Scientist: The target is a TolC family protein from Prevotella, possibly just one domain of it, and the starting design is a 94-residue minibinder.

Target: MGVGVKYSLSSLFKSNKTIRRAKEQLRLSNTAHSVAAETVNNNMQQAYTMHKQSFVELRTQQKSVELAQQNYQVVSNRYNNQLALITDMIDASNIKLNAELQEVNARINIAYTYYNVRYAAGNI

Starting design: MSKKIKIIKKKKKKKDGDDDDDEEIIAELIEFAEQLEDNMDSVEDLIDSFLKIVENSDDPELVAKILRSIFQLYDKLEQLYDQYEKLVKFIKKQ

Folding the sequences together gives this model.
């Protein structure tokens, strides 16, 4: 089974005890018929969904950064060959920076949604 | 200080424990904080580059555009600093 890596990046979040506990608690609460059990189930499902969505958001921002970096390279090459204006370089630099900031925010949000799953699971 | 995050989180002894997954996530958060530090440095470098263009330009339309961009870069720098401080506080509480 693979290389026996304890802390591979993708395995860390998939096999995490908190995530497994949240999945198990969600299955158990689906058989409960109390109002309290329904409330816990909804909170757990929302937290789990938000955490799963946070990875999709990161991939979206990574693609945006890649495109902005490619555009910056194109504009930089045109500028160095006197085929683009310095204002084109300024605009490309700002677009690239904004994309990079959005990627950082997406990475941080993975951590925030992870702790929301912990809170919903009572793992405080 | 650009290395505040390293001072807060010293390297940990490798130990079997219930918190191994949390430890890896904290390490990833520390790397994100270091990336924010690098981003702030990049914004400062870009501001310096734009200021040099302003200093060497006689074109008032170019100067006005660059000055507006510089103000936007200072606003971004404040946003980065705010995110950095929030992340550091979060890491400290773990």
């Amino acid at each position: 089974m693979g290389v026996g890596v304890k802390y591979s990046l993708s395995s860390l979040f998939k096999s995490n005890k908190t995530i497994r506990r949240a999945k198990e608690q969600l299955r158990l609460s689906n058989t409960a018929h109390s109002v309290a059990a329904e409330t816990v189930n909804n909170n757990m499902q929302q937290a789990y969904t938000m955490h799963k969505q946070s990875f999709v958001e990161l991939r979206t921002q990574q693609k945006s950064v890649e495109l902005a970096q490619q555009n910056y390279q194109v504009v930089s090459n045109r500028y160095n060959n006197q085929l683009a204006l310095i204002t084109d370089m300024i605009d490309a630099s700002n677009i690239k920076l904004n994309a990079e900031l959005q990627e950082v925010n997406a990475r941080i949000n993975i951590a925030y949604t992870y702790y929301n799953v912990r809170y919903a699971a009572g793992n405080i | 200080m650009s290395k505040k995050i390293k001072i807060i989180k010293k390297k940990k002894k490798k130990k079997d424990g219930d918190d191994d997954d949390d430890e890896e996530i904290i390490a990833e958060l520390i790397e994100f904080a270091e990336q924010l530090e690098d981003n702030m440095d990049s914004v400062e470098d870009l501001i310096d580059s734009f200021l040099k263009i302003v200093e060497n330009s006689d074109d008032p339309e170019l100067v006005a555009k660059i000055l507006r961009s510089i103000f936007q870069l200072y606003d971004k720098l404040e946003q980065l600093y705010d995110q950095y401080e929030k992340l550091v506080k979060f890491i400290k509480k773990q």

Where does the binder sit?

Colleague: Its two helices lie along a mostly helical site, spanning target residues I86 to R118 and a patch from L9 to K17. Hydrophobic and aromatic side chains there are interspersed with polar ones. All the structures and binding outcomes we discuss are computed, not measured.

Scientist: Each variant is compared with the working design, the best so far, which begins as the starting sequence. What does D18E/F90L do to the binder?

Colleague: Predicted affinity decreases. In the working design, loop residue D18 forms a salt bridge with target K17, and F90 in helix 2 rests against target Y112 and Y115. Glutamate keeps the charge with a longer reach, while leucine gives up the aromatic ring. The variant has no reliable pose, and either substitution could be responsible.

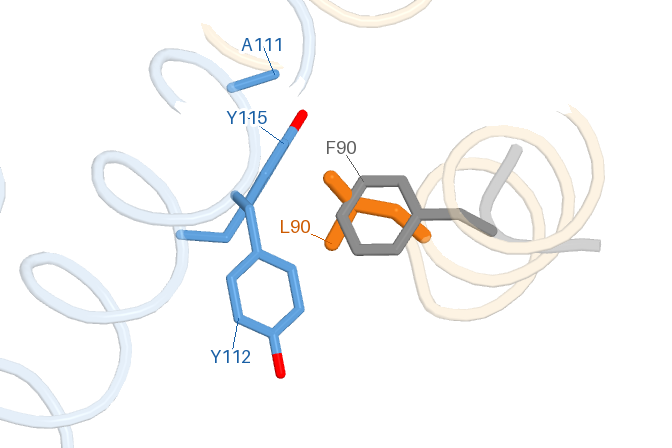
F90L near target A111, Y112 and Y115, with the old side chain in gray, the new one in orange and target residues in blue. In every panel, a dashed line is a polar contact in that particular model; only those that persist from model to model count as bonds in the text.

Scientist: And L62V/L87P?

Colleague: It comes out behind in the prediction. Both leucines are in helix 2, L62 touching target I86 and L87 touching target I108. The new contacts are uncertain, but valine has less reach, and proline removes a backbone hydrogen bond donor, which could disturb the helix.

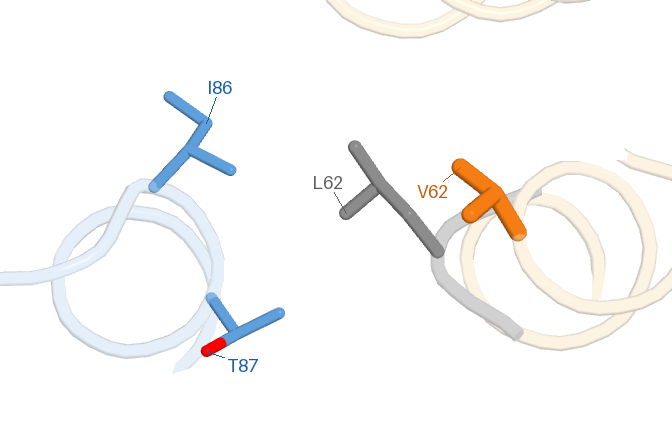
L62V near target I86 and T87, with the variant laid onto the earlier design's pose.

Scientist: What happens with I26Y/Q94W?

Colleague: Predicted affinity stays about the same, so neither substitution is kept. I26 in helix 1 only grazes target Y115, and the binder's terminal Q94 leans on that same tyrosine. Aromatic rings could in principle stack there, but no dependable pose shows them doing so.

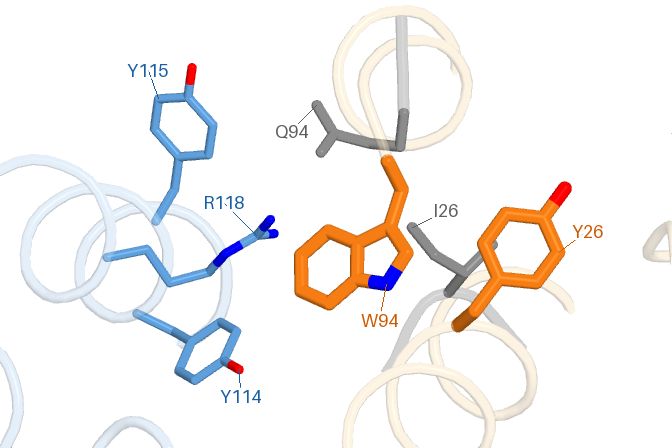
Q94W and I26Y near target Y114, Y115 and R118.

Scientist: How about Q72L/Q83M?

Colleague: That variant is less likely to bind, by the model. In helix 2, Q72 brushes target N94 and Q83 hydrogen-bonds to target N105. Hydrophobic replacements may be poor partners for those asparagines, though the variant's placement is unresolved and the two effects cannot be separated.

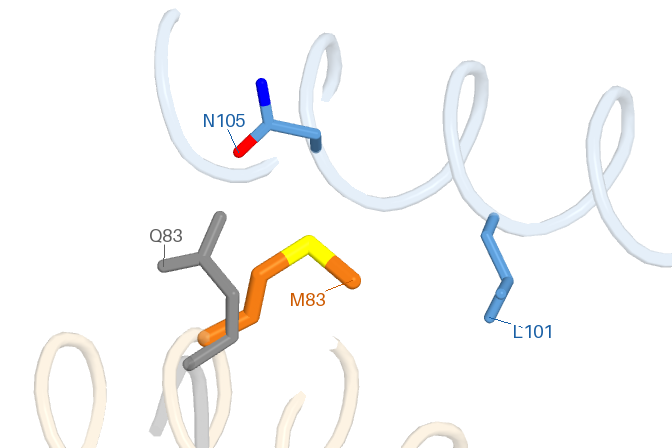
Q83M near target L101 and N105.

Scientist: What does F90Y give?

Colleague: A decrease in predicted affinity. Tyrosine retains the ring that meets target Y112 and Y115 and adds only a hydroxyl. That group may lack room or a polar partner, but this is an inference without a trustworthy pose.

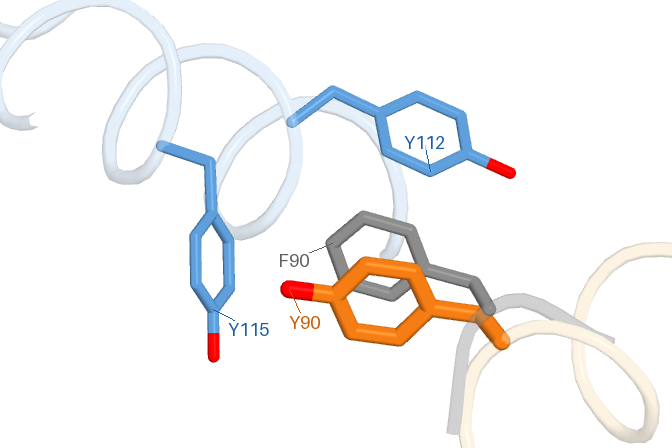
F90Y near target Y112 and Y115, with the variant overlaid on the earlier pose.

Scientist: And F90L by itself?

Colleague: It also falls behind in the prediction, so this substitution is unfavorable even without D18E. Its contacts are unsettled. Taken with F90Y, it suggests that the target's Y112 and Y115 prefer a flat, nonpolar ring to either a smaller aliphatic group or a hydroxyl-bearing ring.

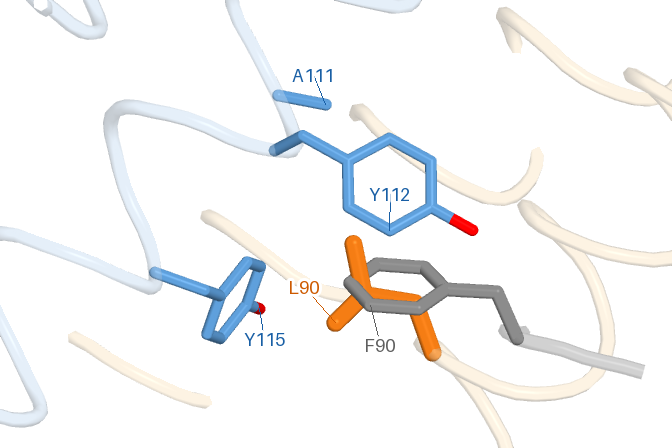
F90L near target A111, Y112 and Y115.

Scientist: What about S69A?

Colleague: Predicted affinity goes down. S69 in helix 2 makes only glancing contact with target I90 and N94, and the variant cannot be placed with confidence, so the contacts do not explain this. Alanine generally suits helices, which hints that the serine hydroxyl has some value.

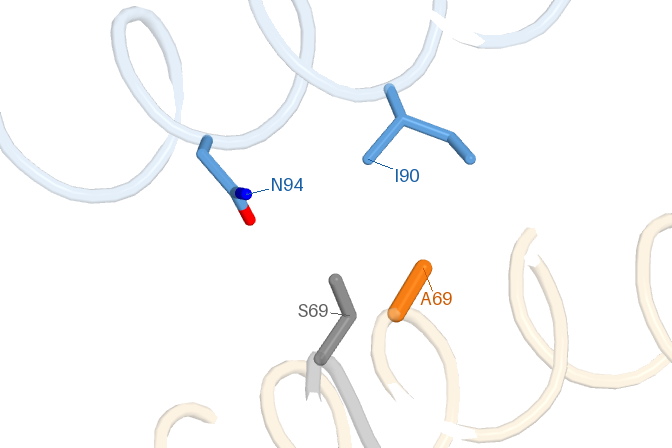
S69A near target I90 and N94.

Scientist: How does K76I fare?

Colleague: It comes out roughly level in the prediction, and K76 stays. This helix 2 lysine lays its carbon chain against target L97 and L101 and hydrogen-bonds to target N98. Isoleucine cannot make that bond but might compensate through hydrophobic contact, although its position is uncertain.

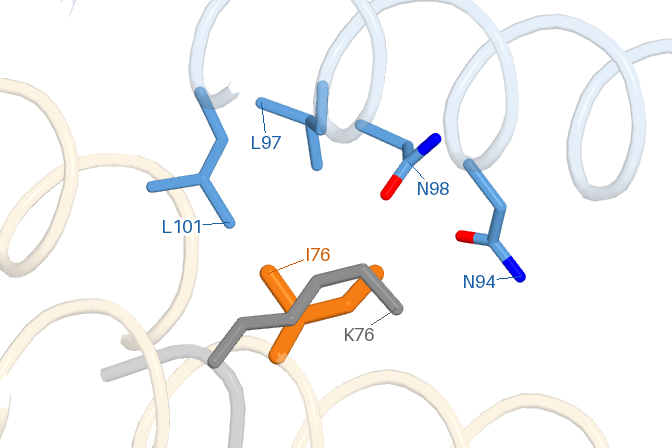
K76I near target N94, L97, N98 and L101.

Scientist: What is the result for D22M/L46I?

Colleague: By the model, it is less likely to bind. D22 in helix 1 has a salt bridge with target R118 and a hydrogen bond to target Y114, and methionine is no replacement for that carboxylate. Farther along, L46 touches target S93, and isoleucine's branching close to the backbone could alter the fit. No clear pose emerges to tell which matters.

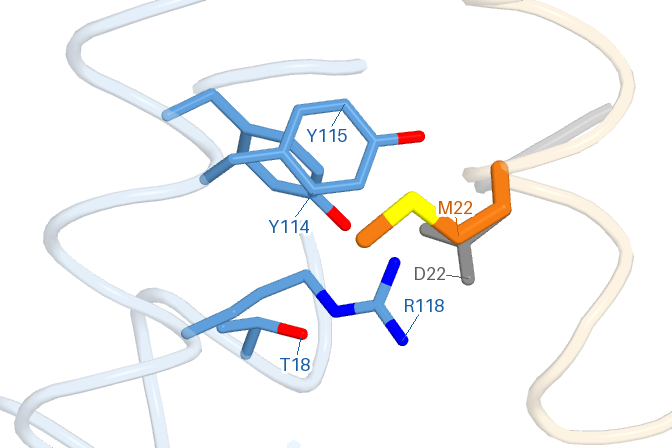
D22M near target T18, Y114, Y115 and R118, with the variant placed on the earlier pose.

Scientist: And D22N/I25R?

Colleague: Predicted affinity falls. Asparagine keeps D22's shape but loses the charge that pairs with target R118. Meanwhile, arginine puts a long, charged side chain where I25 in helix 1 nestles against target L12, F13 and Y114. Either could be costly, and the resulting arrangement is undetermined.

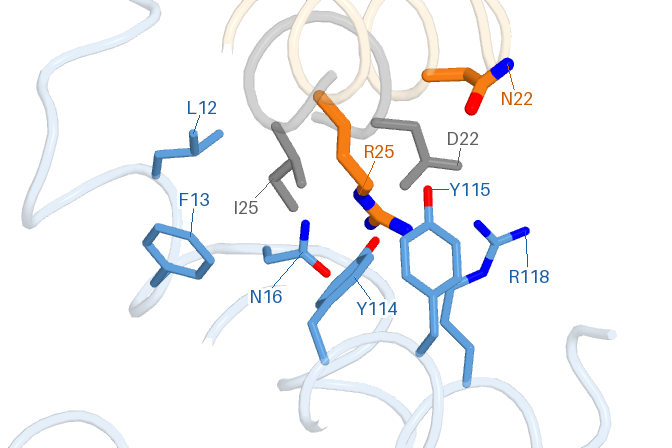
I25R and D22N near target L12, F13, N16, Y114, Y115 and R118, with the variant laid onto the earlier pose.

Scientist: Where does K76Y land?

Colleague: Behind the working design in the prediction, and without a convincing pose. Since isoleucine is about neutral here, losing lysine's charge or its bond to target N98 is probably not the whole reason. A broad, rigid ring may fit poorly beside target L97 and L101.

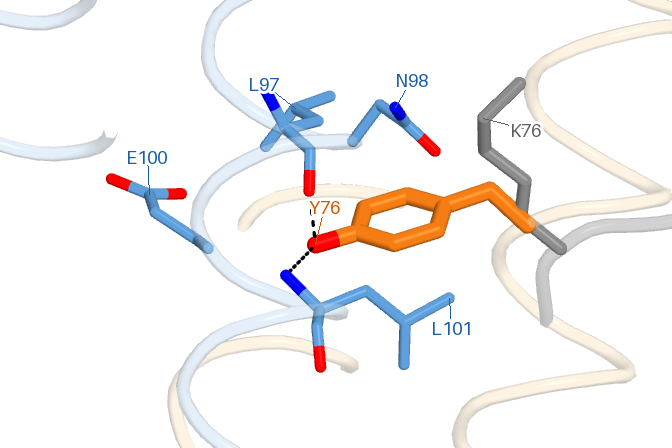
K76Y near target L97, N98, E100 and L101.

Scientist: What about I25P/L62F?

Colleague: The model makes this one less likely to bind. Proline could distort helix 1 where I25 meets target L12, F13 and Y114, and phenylalanine adds bulk where L62 meets target I86. With the new contacts unknown, both remain possible causes.

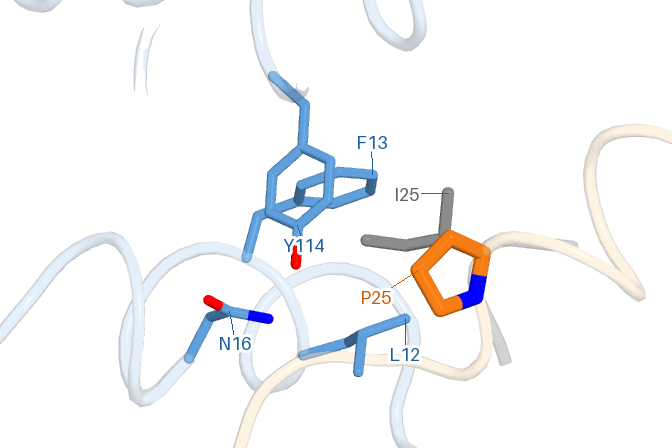
I25P near target L12, F13, N16 and Y114, with the variant overlaid on the earlier pose.

Scientist: How does S49D/K65Y do?

Colleague: Predicted affinity increases greatly, and this becomes the working design. K65 in helix 2 lies against target T87 and forms a salt bridge with target D91. Its replacement, Y65, packs against both and hydrogen-bonds to D91, plausibly offering a broader surface while still satisfying the carboxylate. Farther along the binder, K86 and L87 gain contact with target Y112. Position 49 in helix 1 has no consistent target contact before or after. That makes Y65 the easier explanation, but D49 could contribute indirectly.

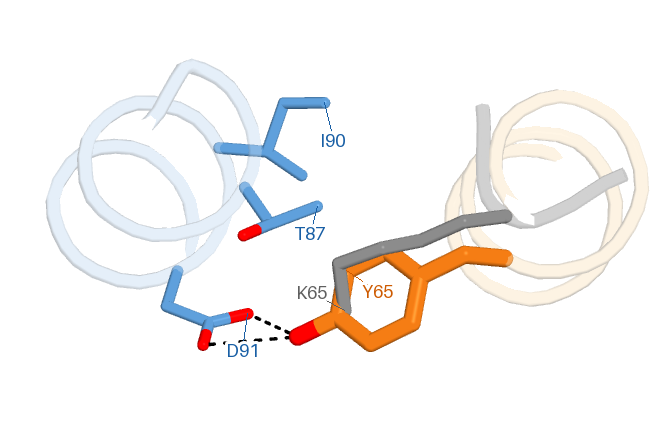
K65Y near target T87, I90 and D91.

Scientist: From there, what does L29Y/Y65P do?

Colleague: It comes out far behind in the prediction. Proline removes the ring and hydroxyl that engage target T87 and D91, and may bend helix 2. Tyrosine also enlarges L29 in helix 1, which faces target A111 in the starting design. No credible pose is available to apportion the loss.

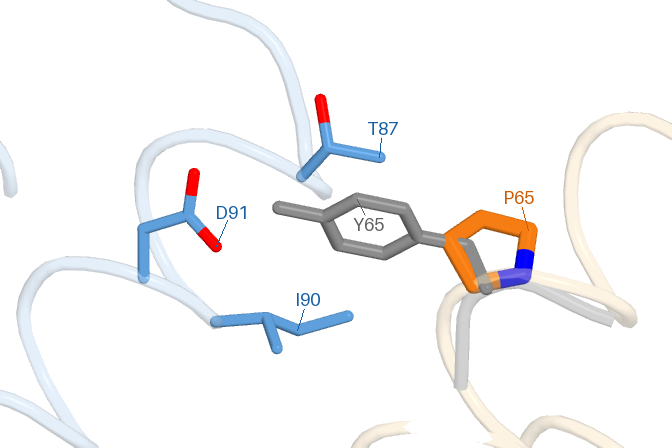
Y65P near target T87, I90 and D91, with the variant placed on the earlier pose.

Scientist: And F32I?

Colleague: This variant is more likely to bind, by the model, and is carried forward. In helix 1, I32 touches target R107 and I108, just as F32 does. The differences lie elsewhere: binder Q35 now reaches target V104 and binder Q83 reaches target I108, while binder K86 loses target Y112 and binder L87 loses target I108. The smaller side chain may let the helices settle more comfortably against the target.

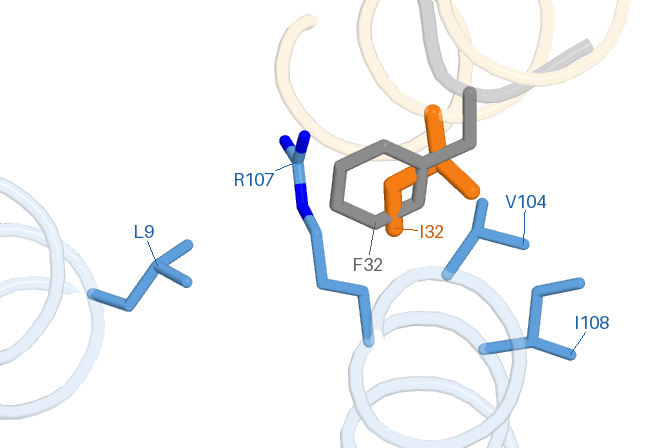
F32I near target L9, V104, R107 and I108.

Scientist: What comes of F50Y/Q83D?

Colleague: Predicted affinity rises, and both substitutions join the working design. Y50 in helix 1 keeps phenylalanine's contacts with target I90 and N94, and adds hydrogen bonds to N94 and the backbone of I90. The shorter D83 gives up glutamine's bond to target N105 and its contact with target I108, and only skims N105. The new hydrogen bonds are a plausible source of the gain, though neither substitution appears alone. Evidently the pair can do without the N105 bond.

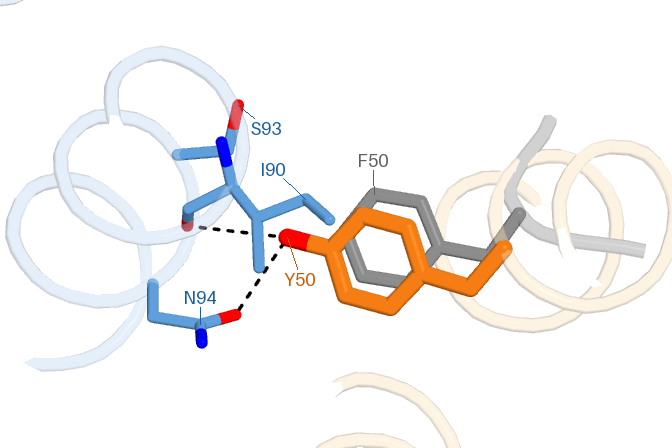
F50Y near target I90, S93 and N94.

Scientist: What about D22Y/S69F?

Colleague: Predicted affinity decreases sharply. In the working design, D22 pairs with target R118, and S69 now hydrogen-bonds to target N94. Tyrosine removes the charge from the former, while phenylalanine swaps the latter's small hydroxyl for a bulky ring. Lost polar contacts or crowding could explain it, but the variant's pose is unreliable.

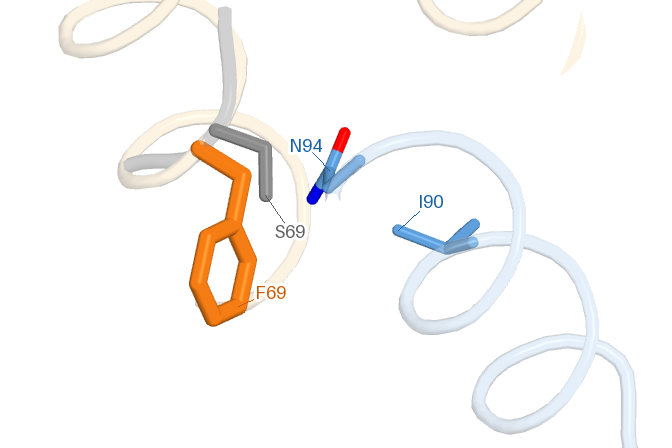
S69F near target I90 and N94, with the variant laid onto the earlier pose.

Scientist: Which design is best overall?

Colleague: The one carrying F32I/S49D/F50Y/K65Y/Q83D. It comes out far ahead of the start in the prediction, and its interface is modelled with confidence.

Final design: MSKKIKIIKKKKKKKDGDDDDDEEIIAELIEIAEQLEDNMDSVEDLIDDYLKIVENSDDPELVAYILRSIFQLYDKLEQLYDDYEKLVKFIKKQ

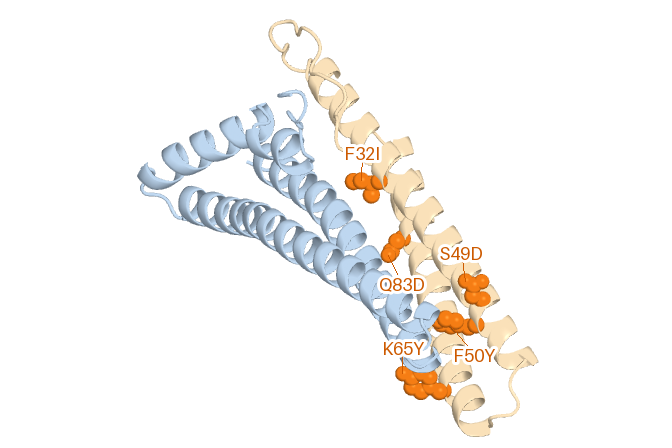
The final complex, with the target in pale blue, the binder in pale orange and side chains that differ from the start as orange spheres.

Scientist: So what does this target want from a binder?

Colleague: The predictions favor a long hydrophobic contact surface with well-placed polar groups. Around target I90, they favor tyrosines at binder positions 50 and 65, which pack while hydrogen-bonding to target N94 and D91, respectively. Both arrive with a second substitution, so their individual worth is inferred. Single substitutions support serine over alanine at binder position 69, isoleucine over phenylalanine at 32, and phenylalanine over leucine or tyrosine at 90. At 76, lysine and isoleucine fare similarly, and tyrosine does worse.

The final model also relies on aliphatic binder residues: I25 against target F13, Y114 and Y115; L36 against target V104 and I108; V43, L46 and L80 along target L97 and L101; and I53, L62 and I66 around target I86 and I90. Binder D22 and E28 supply negative charges for target R118 and R107.

The predictions argue against prolines in the helices and against removing D22's charge, though that evidence comes entirely from paired substitutions. They also give no general reward for bulk: added rings are favored where the model shows them both packing and finding a hydrogen-bond partner.